# Edits to an antibody Fv modelled against an MftR C-terminal domain-containing protein

The target was an MftR C-terminal domain-containing protein from Anaeromyxobacter.

Target sequence: MLDAVMIGGRELRPAPLTLRGIHALMKAGHVSKLPGYAELPDHEQLVLMVGFVAAALGVEESWLWDNVGVADFDALRRLFEGVLLASRLVGEKPEPGEAVSR

Starting Fv, numbered sequentially along each chain: VH: EVQLVESGGGLVQPGGSLRLSCAASGFTIDVYRMHWVRQAPGKGLEWVARIYAYTGTTRYADSVKGRFTISADTSKNTAYLQMNSLRAEDTAVYYCARTLDLYGKNNGLFAYWGQGTLVTVSS VL: DIQMTQSPSSLSASVGDRVTITCRASQDIYDDDRNLLAWYQQKPGKAPKLLIYWADKLRSGVPSRFSGSGSGTDFTLTISSLQPEDFATYYCQQVYSTPYTFGQGTKVEIK

Modelled complex:
Amino acid sequence: MLDAVMIGGRELRPAPLTLRGIHALMKAGHVSKLPGYAELPDHEQLVLMVGFVAAALGVEESWLWDNVGVADFDALRRLFEGVLLASRLVGEKPEPGEAVSR
Amino acid sequence: EVQLVESGGGLVQPGGSLRLSCAASGFTIDVYRMHWVRQAPGKGLEWVARIYAYTGTTRYADSVKGRFTISADTSKNTAYLQMNSLRAEDTAVYYCARTLDLYGKNNGLFAYWGQGTLVTVSS
Amino acid sequence: DIQMTQSPSSLSASVGDRVTITCRASQDIYDDDRNLLAWYQQKPGKAPKLLIYWADKLRSGVPSRFSGSGSGTDFTLTISSLQPEDFATYYCQQVYSTPYTFGQGTKVEIK
Repeated sequence: MLDAVMIGGRELRPAPLTLRGIHALMKAGHVSKLPGYAELPDHEQLVLMVGFVAAALGVEESWLWDNVGVADFDALRRLFEGVLLASRLVGEKPEPGEAVSR
Repeated sequence: EVQLVESGGGLVQPGGSLRLSCAASGFTIDVYRMHWVRQAPGKGLEWVARIYAYTGTTRYADSVKGRFTISADTSKNTAYLQMNSLRAEDTAVYYCARTLDLYGKNNGLFAYWGQGTLVTVSS
Repeated sequence: DIQMTQSPSSLSASVGDRVTITCRASQDIYDDDRNLLAWYQQKPGKAPKLLIYWADKLRSGVPSRFSGSGSGTDFTLTISSLQPEDFATYYCQQVYSTPYTFGQGTKVEIK
């Protein structure tokens, strides 16, 4: 299980997206940017991370922008990656020879 | 900053064993696919093994199946390659590598590499 | 297993030359709108460096003189104007399935 992180004096834990959350992210064009996200410019990566974390955890985007310091960037990244894993958004297509799970 | 540092290479006799370590920093090893790739002196690159600690799955090249074991210690953010029943043809520089991102189709895209550690299997 | 065949095995070139390296996969490595092929550069004593992924996407920080093309089974790495720092060995790699396999390498040497 993915660990909670401390950001802005709060303990935040990765959570899966709801249908409402994923729908909002799709409309914002964020979901289509997931493949290769690590190669996006830094500011685009930040926008993506804030959007996914806010939608998944029910935290206001504005709170994240105002309270995540530059020193917290790695914590935000871990939280974002946790949201992707919990939501099964990271392309879990089986390699040849792996069991397919539903 | 992502960094990978291999260690544990050295000279070993045929039939011997050796454990390689890959210490990772700048990311959490358990959520990425981690690989070992080797290169015999003067030769090309050969993928050896993969671990995905999040699901606990491993994969191996046929040339090392049954002899090598890839593992991870998430508390130390370190991957390992246990090499048993070593043969002369296992002589190589061993690199650990991390994928570009968490996306499954990028599972074999080796974006970050360590400096490598030399394993020499000789009498 | 998917076999990757590079051509040529080596070439000699001068600074400023256009260099083309080809790579052929033993099967189609296209999946979900992407050709699952990577190109690496390796200099002696150094680890390989990822240049291009998905056949034609340039990794951040890689000079724009590098480009990739091709689809299905046939792929090409092009260096439009060879620079002194580009003398190295280049590998293609399929990222479609395990075992992830590399071409045998193409050594680009100074003429």

All structures and outcomes described here are a model's predictions, and none was verified by measurement.

## Heavy R59->E

The predicted consequence of heavy R59->E was a loss of binding relative to the starting design, the initial reference. In CDR-H2, R59 had formed a salt bridge with target E98, whereas the variant could not be placed reliably on the target. Repulsion between the glutamates was a plausible cause, and the edit was dropped.

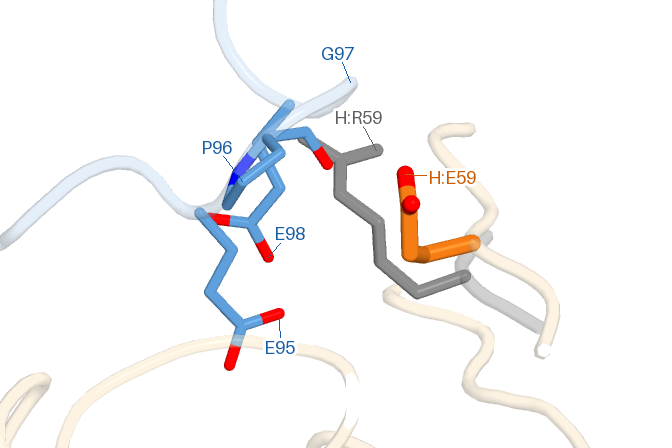
Heavy R59->E near target E95, P96 and E98, with the old side chain in gray, the new in orange and target residues in blue. These views use one predicted model apiece and draw its polar contacts as dashes; a bond that most other predictions lack is treated as absent in the text.

## Heavy V31->H

The heavy V31->H edit boosted predicted affinity. Valine at this CDR-H1 position had rested against target L85. Histidine kept that contact and also lay against target E81, hydrogen bonding to it, so a polar ring seemed to suit this boundary between greasy and acidic surface. Heavy Y54 gained a hydrogen bond to the target L85 backbone, while light R34 left target P35. This variant became the reference.

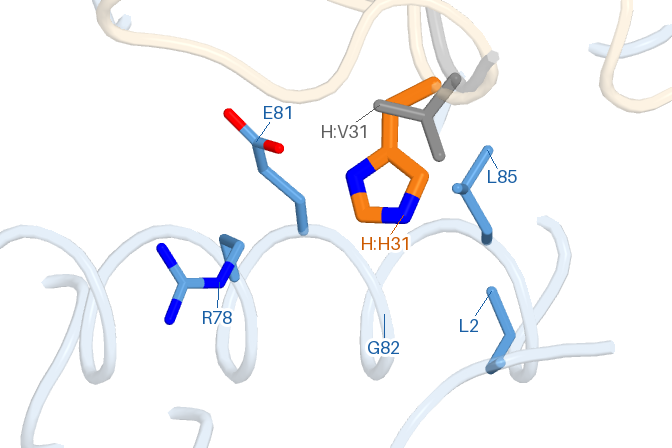
Heavy V31->H beside target R78, E81 and L85.

## Heavy Y54->F

According to the model, heavy Y54->F left binding essentially unaffected. The CDR-H2 phenylalanine still covered target L2 and L85 but lacked tyrosine's contact with M1 and its hydrogen bond to the L85 backbone. The hydroxyl therefore appeared dispensable, although contacts also rearranged around target E92 and E95. Tyrosine was retained.

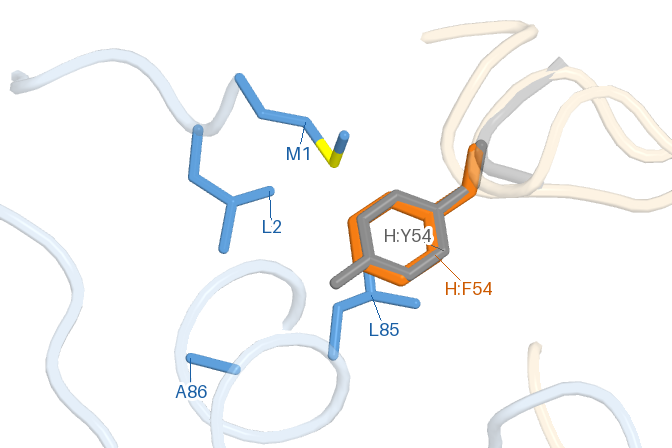
Heavy Y54->F with target M1, L2 and L85.

## Heavy D30->F

Once heavy D30->F was made, the modelled interaction was strengthened. The CDR-H1 aspartate had made no lasting contact, whereas phenylalanine settled against target M1 and L2, and heavy H31 now reached target R78. Covering the target's hydrophobic N-terminal residues with a nonpolar ring probably explained the gain. The edit joined heavy H31 in the reference.

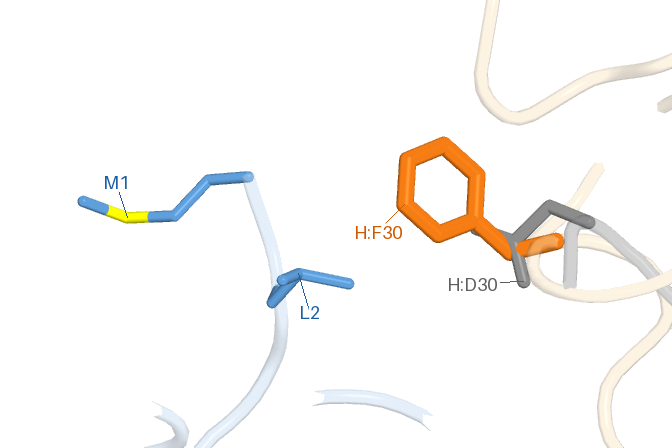
Heavy D30->F next to target M1 and L2.

## Heavy G104->S

In this binder, heavy G104->S did not appreciably alter predicted binding. The CDR-H3 glycine had shared a main-chain hydrogen bond with target V90, and serine leaned on G91 instead. The exchange was apparently even, and the reference stood.

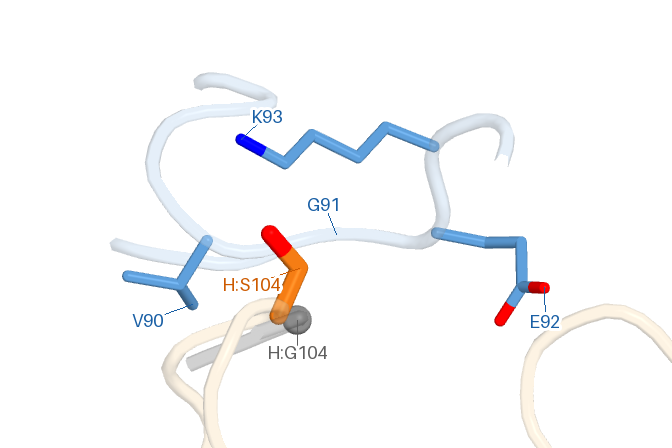
Heavy G104->S along the target loop from V90 to K93.

## Heavy Y103->K

Applied to the reference, heavy Y103->K was predicted to be highly detrimental. The CDR-H3 tyrosine had nestled against target P35 and V90, but lysine only grazed Y37, L89, V90 and G91. Heavy G104 also lost its bond to target V90, and light W54 its contact with P35. A charge seemed poorly suited to this largely nonpolar site, and new contacts at target E92 and E95 did not compensate. The edit was rejected.

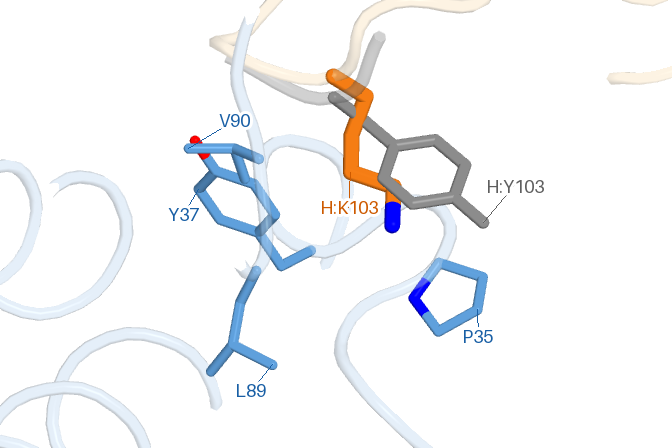
Heavy Y103->K among target P35, Y37, L89 and V90.

## Heavy R33->W + heavy G104->S + heavy N107->Y + light Y100->N

Together, heavy R33->W + heavy G104->S + heavy N107->Y + light Y100->N brought a gain in predicted binding. In CDR-H1, heavy R33 had only brushed target E92, whereas tryptophan lay against G91 and E92. Heavy S104 traded glycine's bond to target V90 for one to the G91 backbone and touched K93. Heavy Y107 in CDR-H3 met target E95, where asparagine had had no stable partner, while the light CDR-L3 edit gave up a marginal contact with E95.

Heavy R50, Y52 and T55 also engaged target E92. Fuller coverage of this acidic loop was the likely benefit, but no single edit could be credited, and the serine alone had been neutral. All four entered the reference.

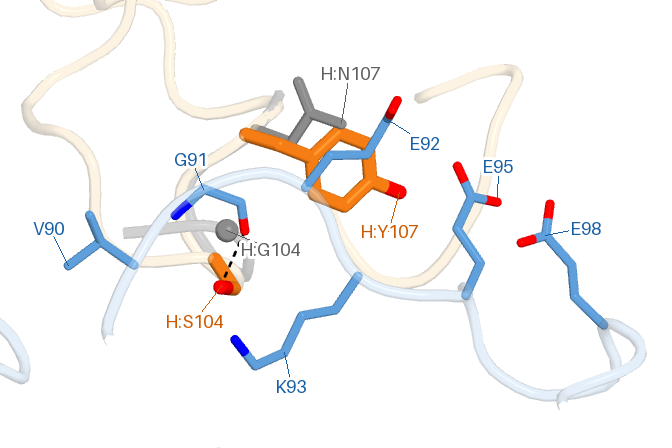
Heavy G104->S and heavy N107->Y with target V90, G91, K93 and E95.

## Light T98->S

The light T98->S edit spared predicted affinity. Like threonine, the CDR-L3 serine hydrogen bonded to target E95 through both backbone and side chain, suggesting that the methyl group mattered little. Heavy R50 lost its salt bridge to target E92 without evident cost. Threonine stayed.

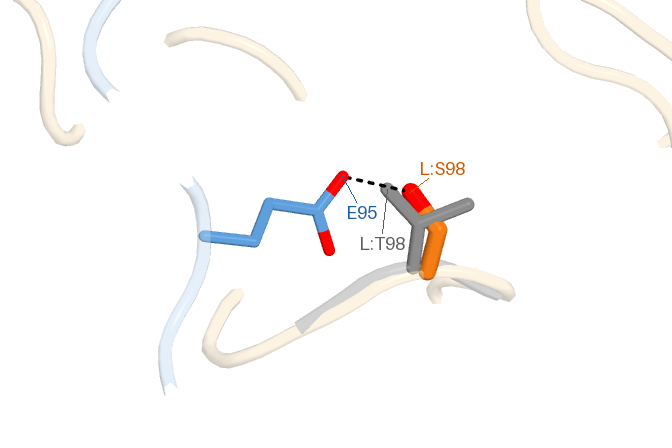
Light T98->S beside target E95.

## Heavy L102->S

The model indicated that heavy L102->S sharply decreased binding. This CDR-H3 leucine had fitted against target E81, L85 and V90 while its backbone bonded to Y37 and G91. With serine, no dependable binding arrangement emerged. A small polar side chain presumably could not replace the hydrophobic anchor, and leucine was kept.

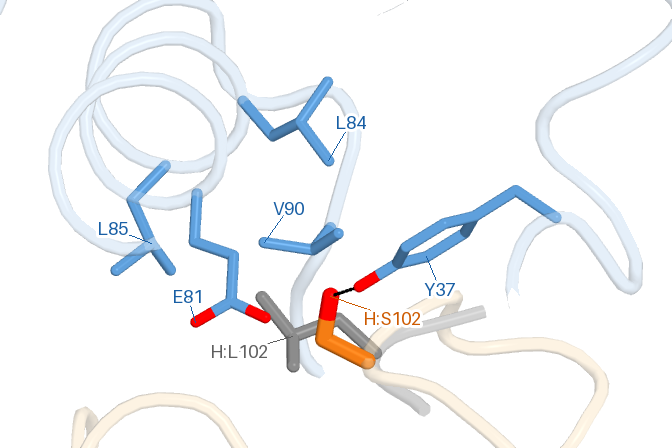
Heavy L102->S among target Y37, E81, L85 and V90.

## Heavy F30->D + heavy W33->P + heavy S104->K + light T98->S

With heavy F30->D + heavy W33->P + heavy S104->K + light T98->S in place, the modelled interaction was severely undermined. Heavy D30 abandoned target M1 and L2, and heavy P33 left G91 and E92. Heavy K104 lost serine's hold on target G91 and K93 and merely skimmed E92, while light S98 kept only its side-chain bond to E95. Heavy T55 and T57 also lost their bonds to target E92. Reversing the favorable edit at heavy 30 probably contributed, but the damage could not be apportioned. The set was discarded.

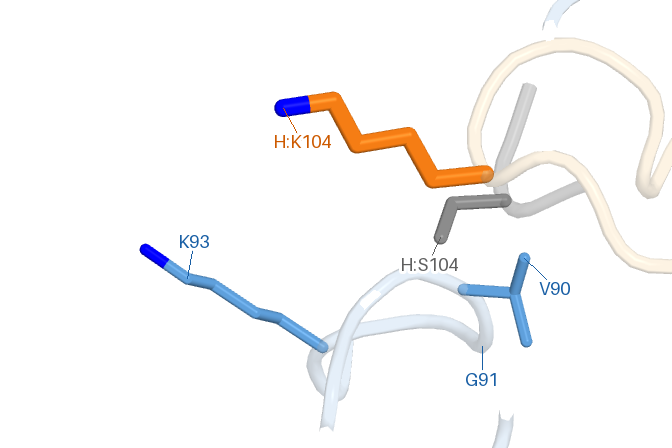
Heavy S104->K near target V90, G91 and K93.

## Heavy Y107->W

Heavy Y107->W made little difference to predicted binding. Tyrosine had rested on target E95, while the larger tryptophan hardly reached it, suggesting that close packing here was not essential. The reference was unchanged.

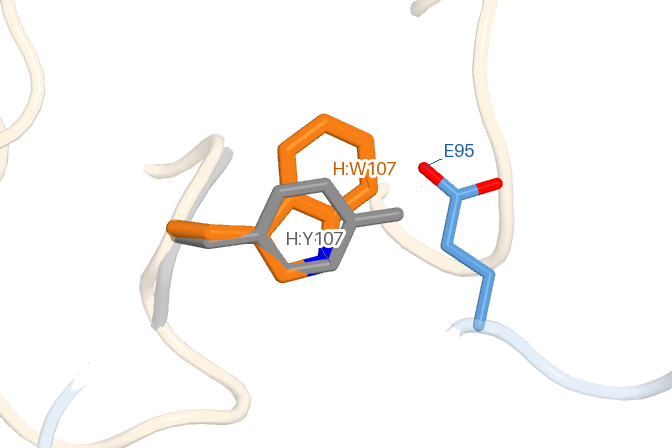
Heavy Y107->W beside target E95.

## Light R59->L

Light R59->L was predicted to be neutral for binding. The CDR-L2 arginine, salt-bridged to target E39 in the starting design, was by now only just in contact with it. Leucine packed against E39, but a nonpolar group presumably had little to gain beside a carboxylate. The edit was not adopted.

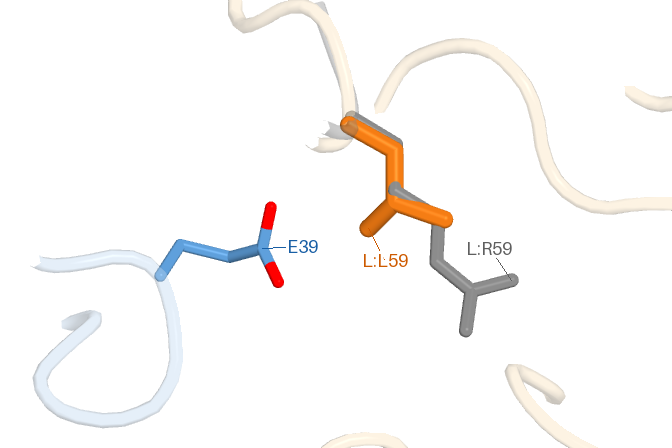
Light R59->L next to target E39.

## Heavy R50->Q

For heavy R50->Q, the computed result was a loss of binding. The CDR-H2 arginine had formed salt bridges with target E92 and E95, and neutral glutamine held neither. Heavy W33, L102 and S104 also lost contacts with target G91, despite CDR-H3 gaining others at Y37 and A38. The positive charge thus seemed to secure the acidic loop, and arginine was retained.

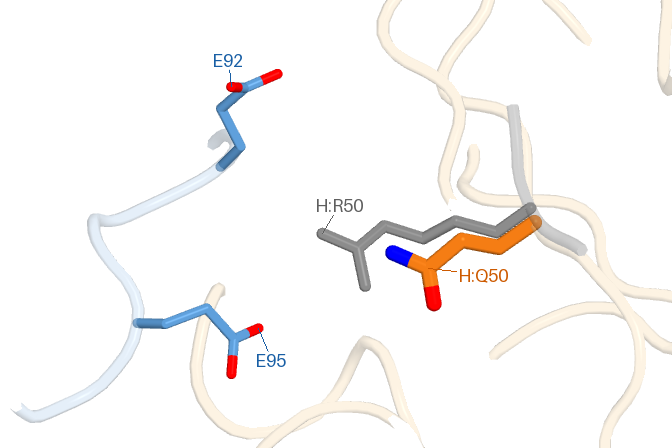
Heavy R50->Q with target E92 and E95.

## Heavy W33->F + heavy Y52->K + light D31->E + light T98->S

The combination heavy W33->F + heavy Y52->K + light D31->E + light T98->S greatly compromised predicted affinity. Both heavy W33 and the CDR-H2 residue Y52 had covered target G91 and E92. Phenylalanine kept only E92, and lysine made glancing contact with L85 and E92. In CDR-L1, light E31 loosened aspartate's contact with target P96, while light S98 preserved the bonds to E95. Heavy L102 and S104 lost their bonds to target G91. Reduced aromatic cover of the loop was a plausible, though unisolated, cause. None of these edits was kept.

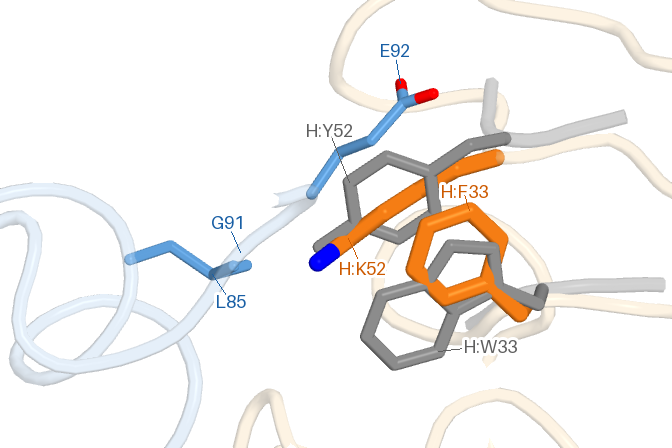
Heavy Y52->K and heavy W33->F near target L85, G91 and E92.

## Light S97->D

In the model, light S97->D decreased binding. The CDR-L3 serine had sat at the fringe of target E95, and aspartate brought a negative charge close to both E95 and E98. Light T98 lost its backbone bond to target E95, and heavy S104 its bond to G91. Repulsion probably unsettled the loop, and serine remained.

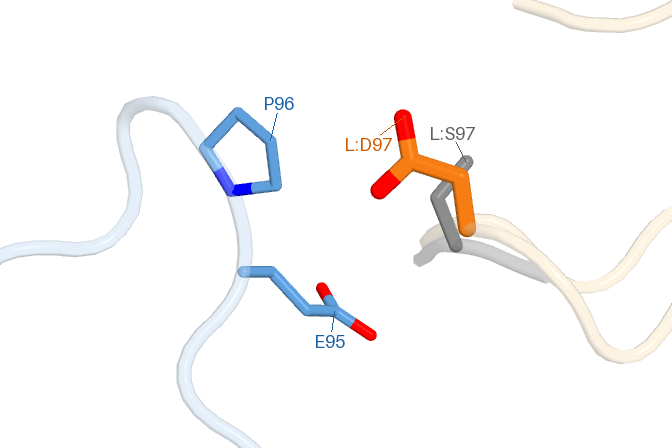
Light S97->D beside target E95 and P96.

## Heavy Y103->A

After heavy Y103->A, the predicted interaction was weakened. Alanine touched target L34 and Y37 but gave up tyrosine's packing on P35. The penalty was smaller than that of lysine in an earlier reference, consistent with a site that preferred a ring and tolerated charge especially poorly. Tyrosine was kept.

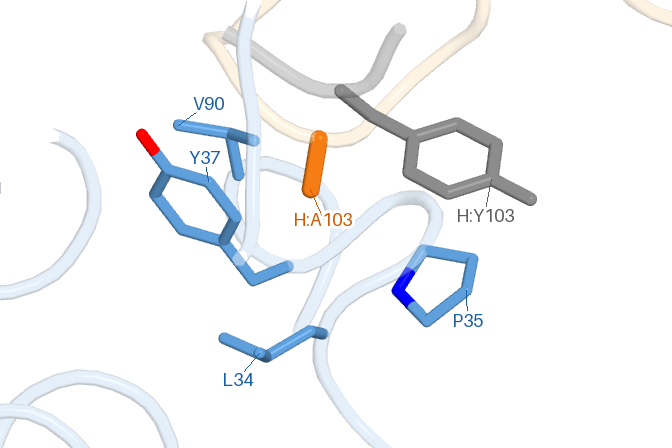
Heavy Y103->A among target L34, P35, Y37 and V90.

## Heavy Y54->K

Heavy Y54->K markedly reduced predicted binding. Lysine had no persistent contact in place of tyrosine's packing on target L2 and L85. The antibody shifted on the target, with heavy F30 leaving M1 and L2 and heavy H31 leaving R78. Since phenylalanine had been tolerated, the hydrophobic ring appeared to be the important feature. The edit was rejected.

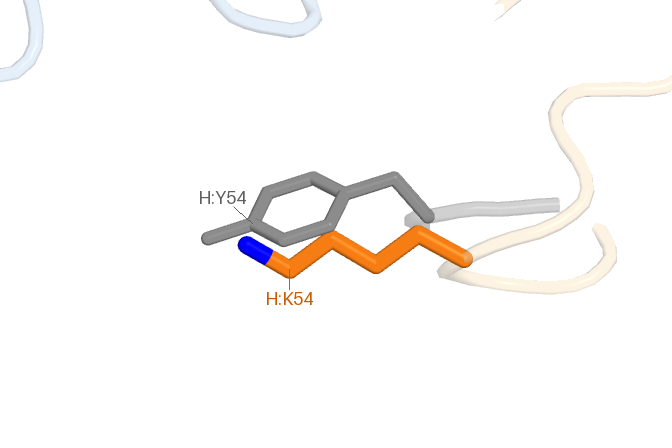
Heavy Y54->K, with the old binder laid onto the new pose and no target residue close enough to be drawn.

## Heavy L100->A + heavy Y103->V + heavy S104->G + light Y53->N

Applied together, heavy L100->A + heavy Y103->V + heavy S104->G + light Y53->N were predicted to be strongly detrimental. Heavy L100 in CDR-H3 and light Y53 in the framework had both packed against target E39, heavy Y103 against P35, and heavy S104 against K93 while bonding to G91. The variant had no well-defined position on the target. Shrinking so many contacting side chains probably removed too much support, though their separate effects were unresolved. The reference stood.

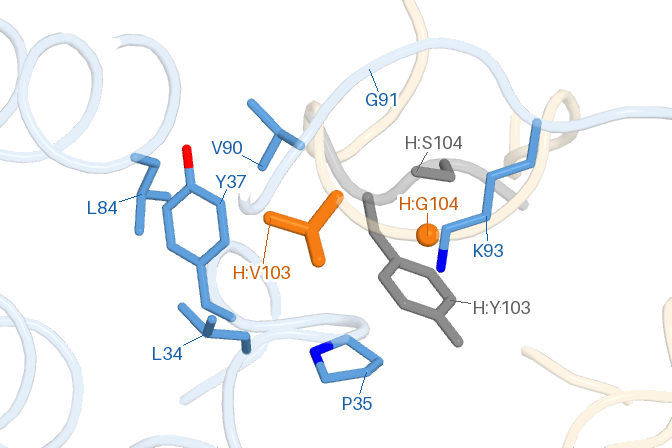
Heavy Y103->V and heavy S104->G near target P35, Y37, V90, G91 and K93.

## The final design and the target's preferences

The best design carried heavy D30->F + heavy V31->H + heavy R33->W + heavy G104->S + heavy N107->Y + light Y100->N. It was predicted to bind far better than the starting design, with a confidently modelled interface.

Final sequence: VH: EVQLVESGGGLVQPGGSLRLSCAASGFTIFHYWMHWVRQAPGKGLEWVARIYAYTGTTRYADSVKGRFTISADTSKNTAYLQMNSLRAEDTAVYYCARTLDLYSKNYGLFAYWGQGTLVTVSS VL: DIQMTQSPSSLSASVGDRVTITCRASQDIYDDDRNLLAWYQQKPGKAPKLLIYWADKLRSGVPSRFSGSGSGTDFTLTISSLQPEDFATYYCQQVYSTPNTFGQGTKVEIK

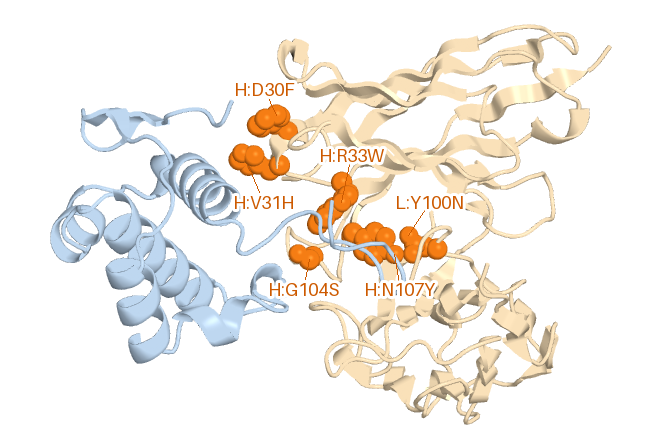
The whole final complex, with the target in pale blue, the binder in pale orange and side chains that differ from the start as orange spheres.

The predictions favored hydrophobic cover for the target's nonpolar surface: leucine at heavy 102 against L85 and V90, tyrosine at heavy 103 on P35, phenylalanine at heavy 30 on M1 and L2, and tyrosine or phenylalanine at heavy 54 on L2 and L85. Histidine at heavy 31 suited the border between target L85 and E81.

Along the target's acidic loop, they favored arginine at heavy 50 for E92 and E95, with threonine or serine at light 98 bonding to E95. Rings at heavy 33 and 52 over target G91 and E92, and packing by heavy L100 and light Y53 on E39, were supported only by combined edits. Heavy 104, heavy 107 and light 59 tolerated the single substitutions tried.

The changes the predictions disfavored were acidic residues at heavy 59 or light 97 near target E95 and E98, loss of the charge at heavy 50, lysine in place of the rings at heavy 54 or 103, and small side chains at heavy 102 or 103.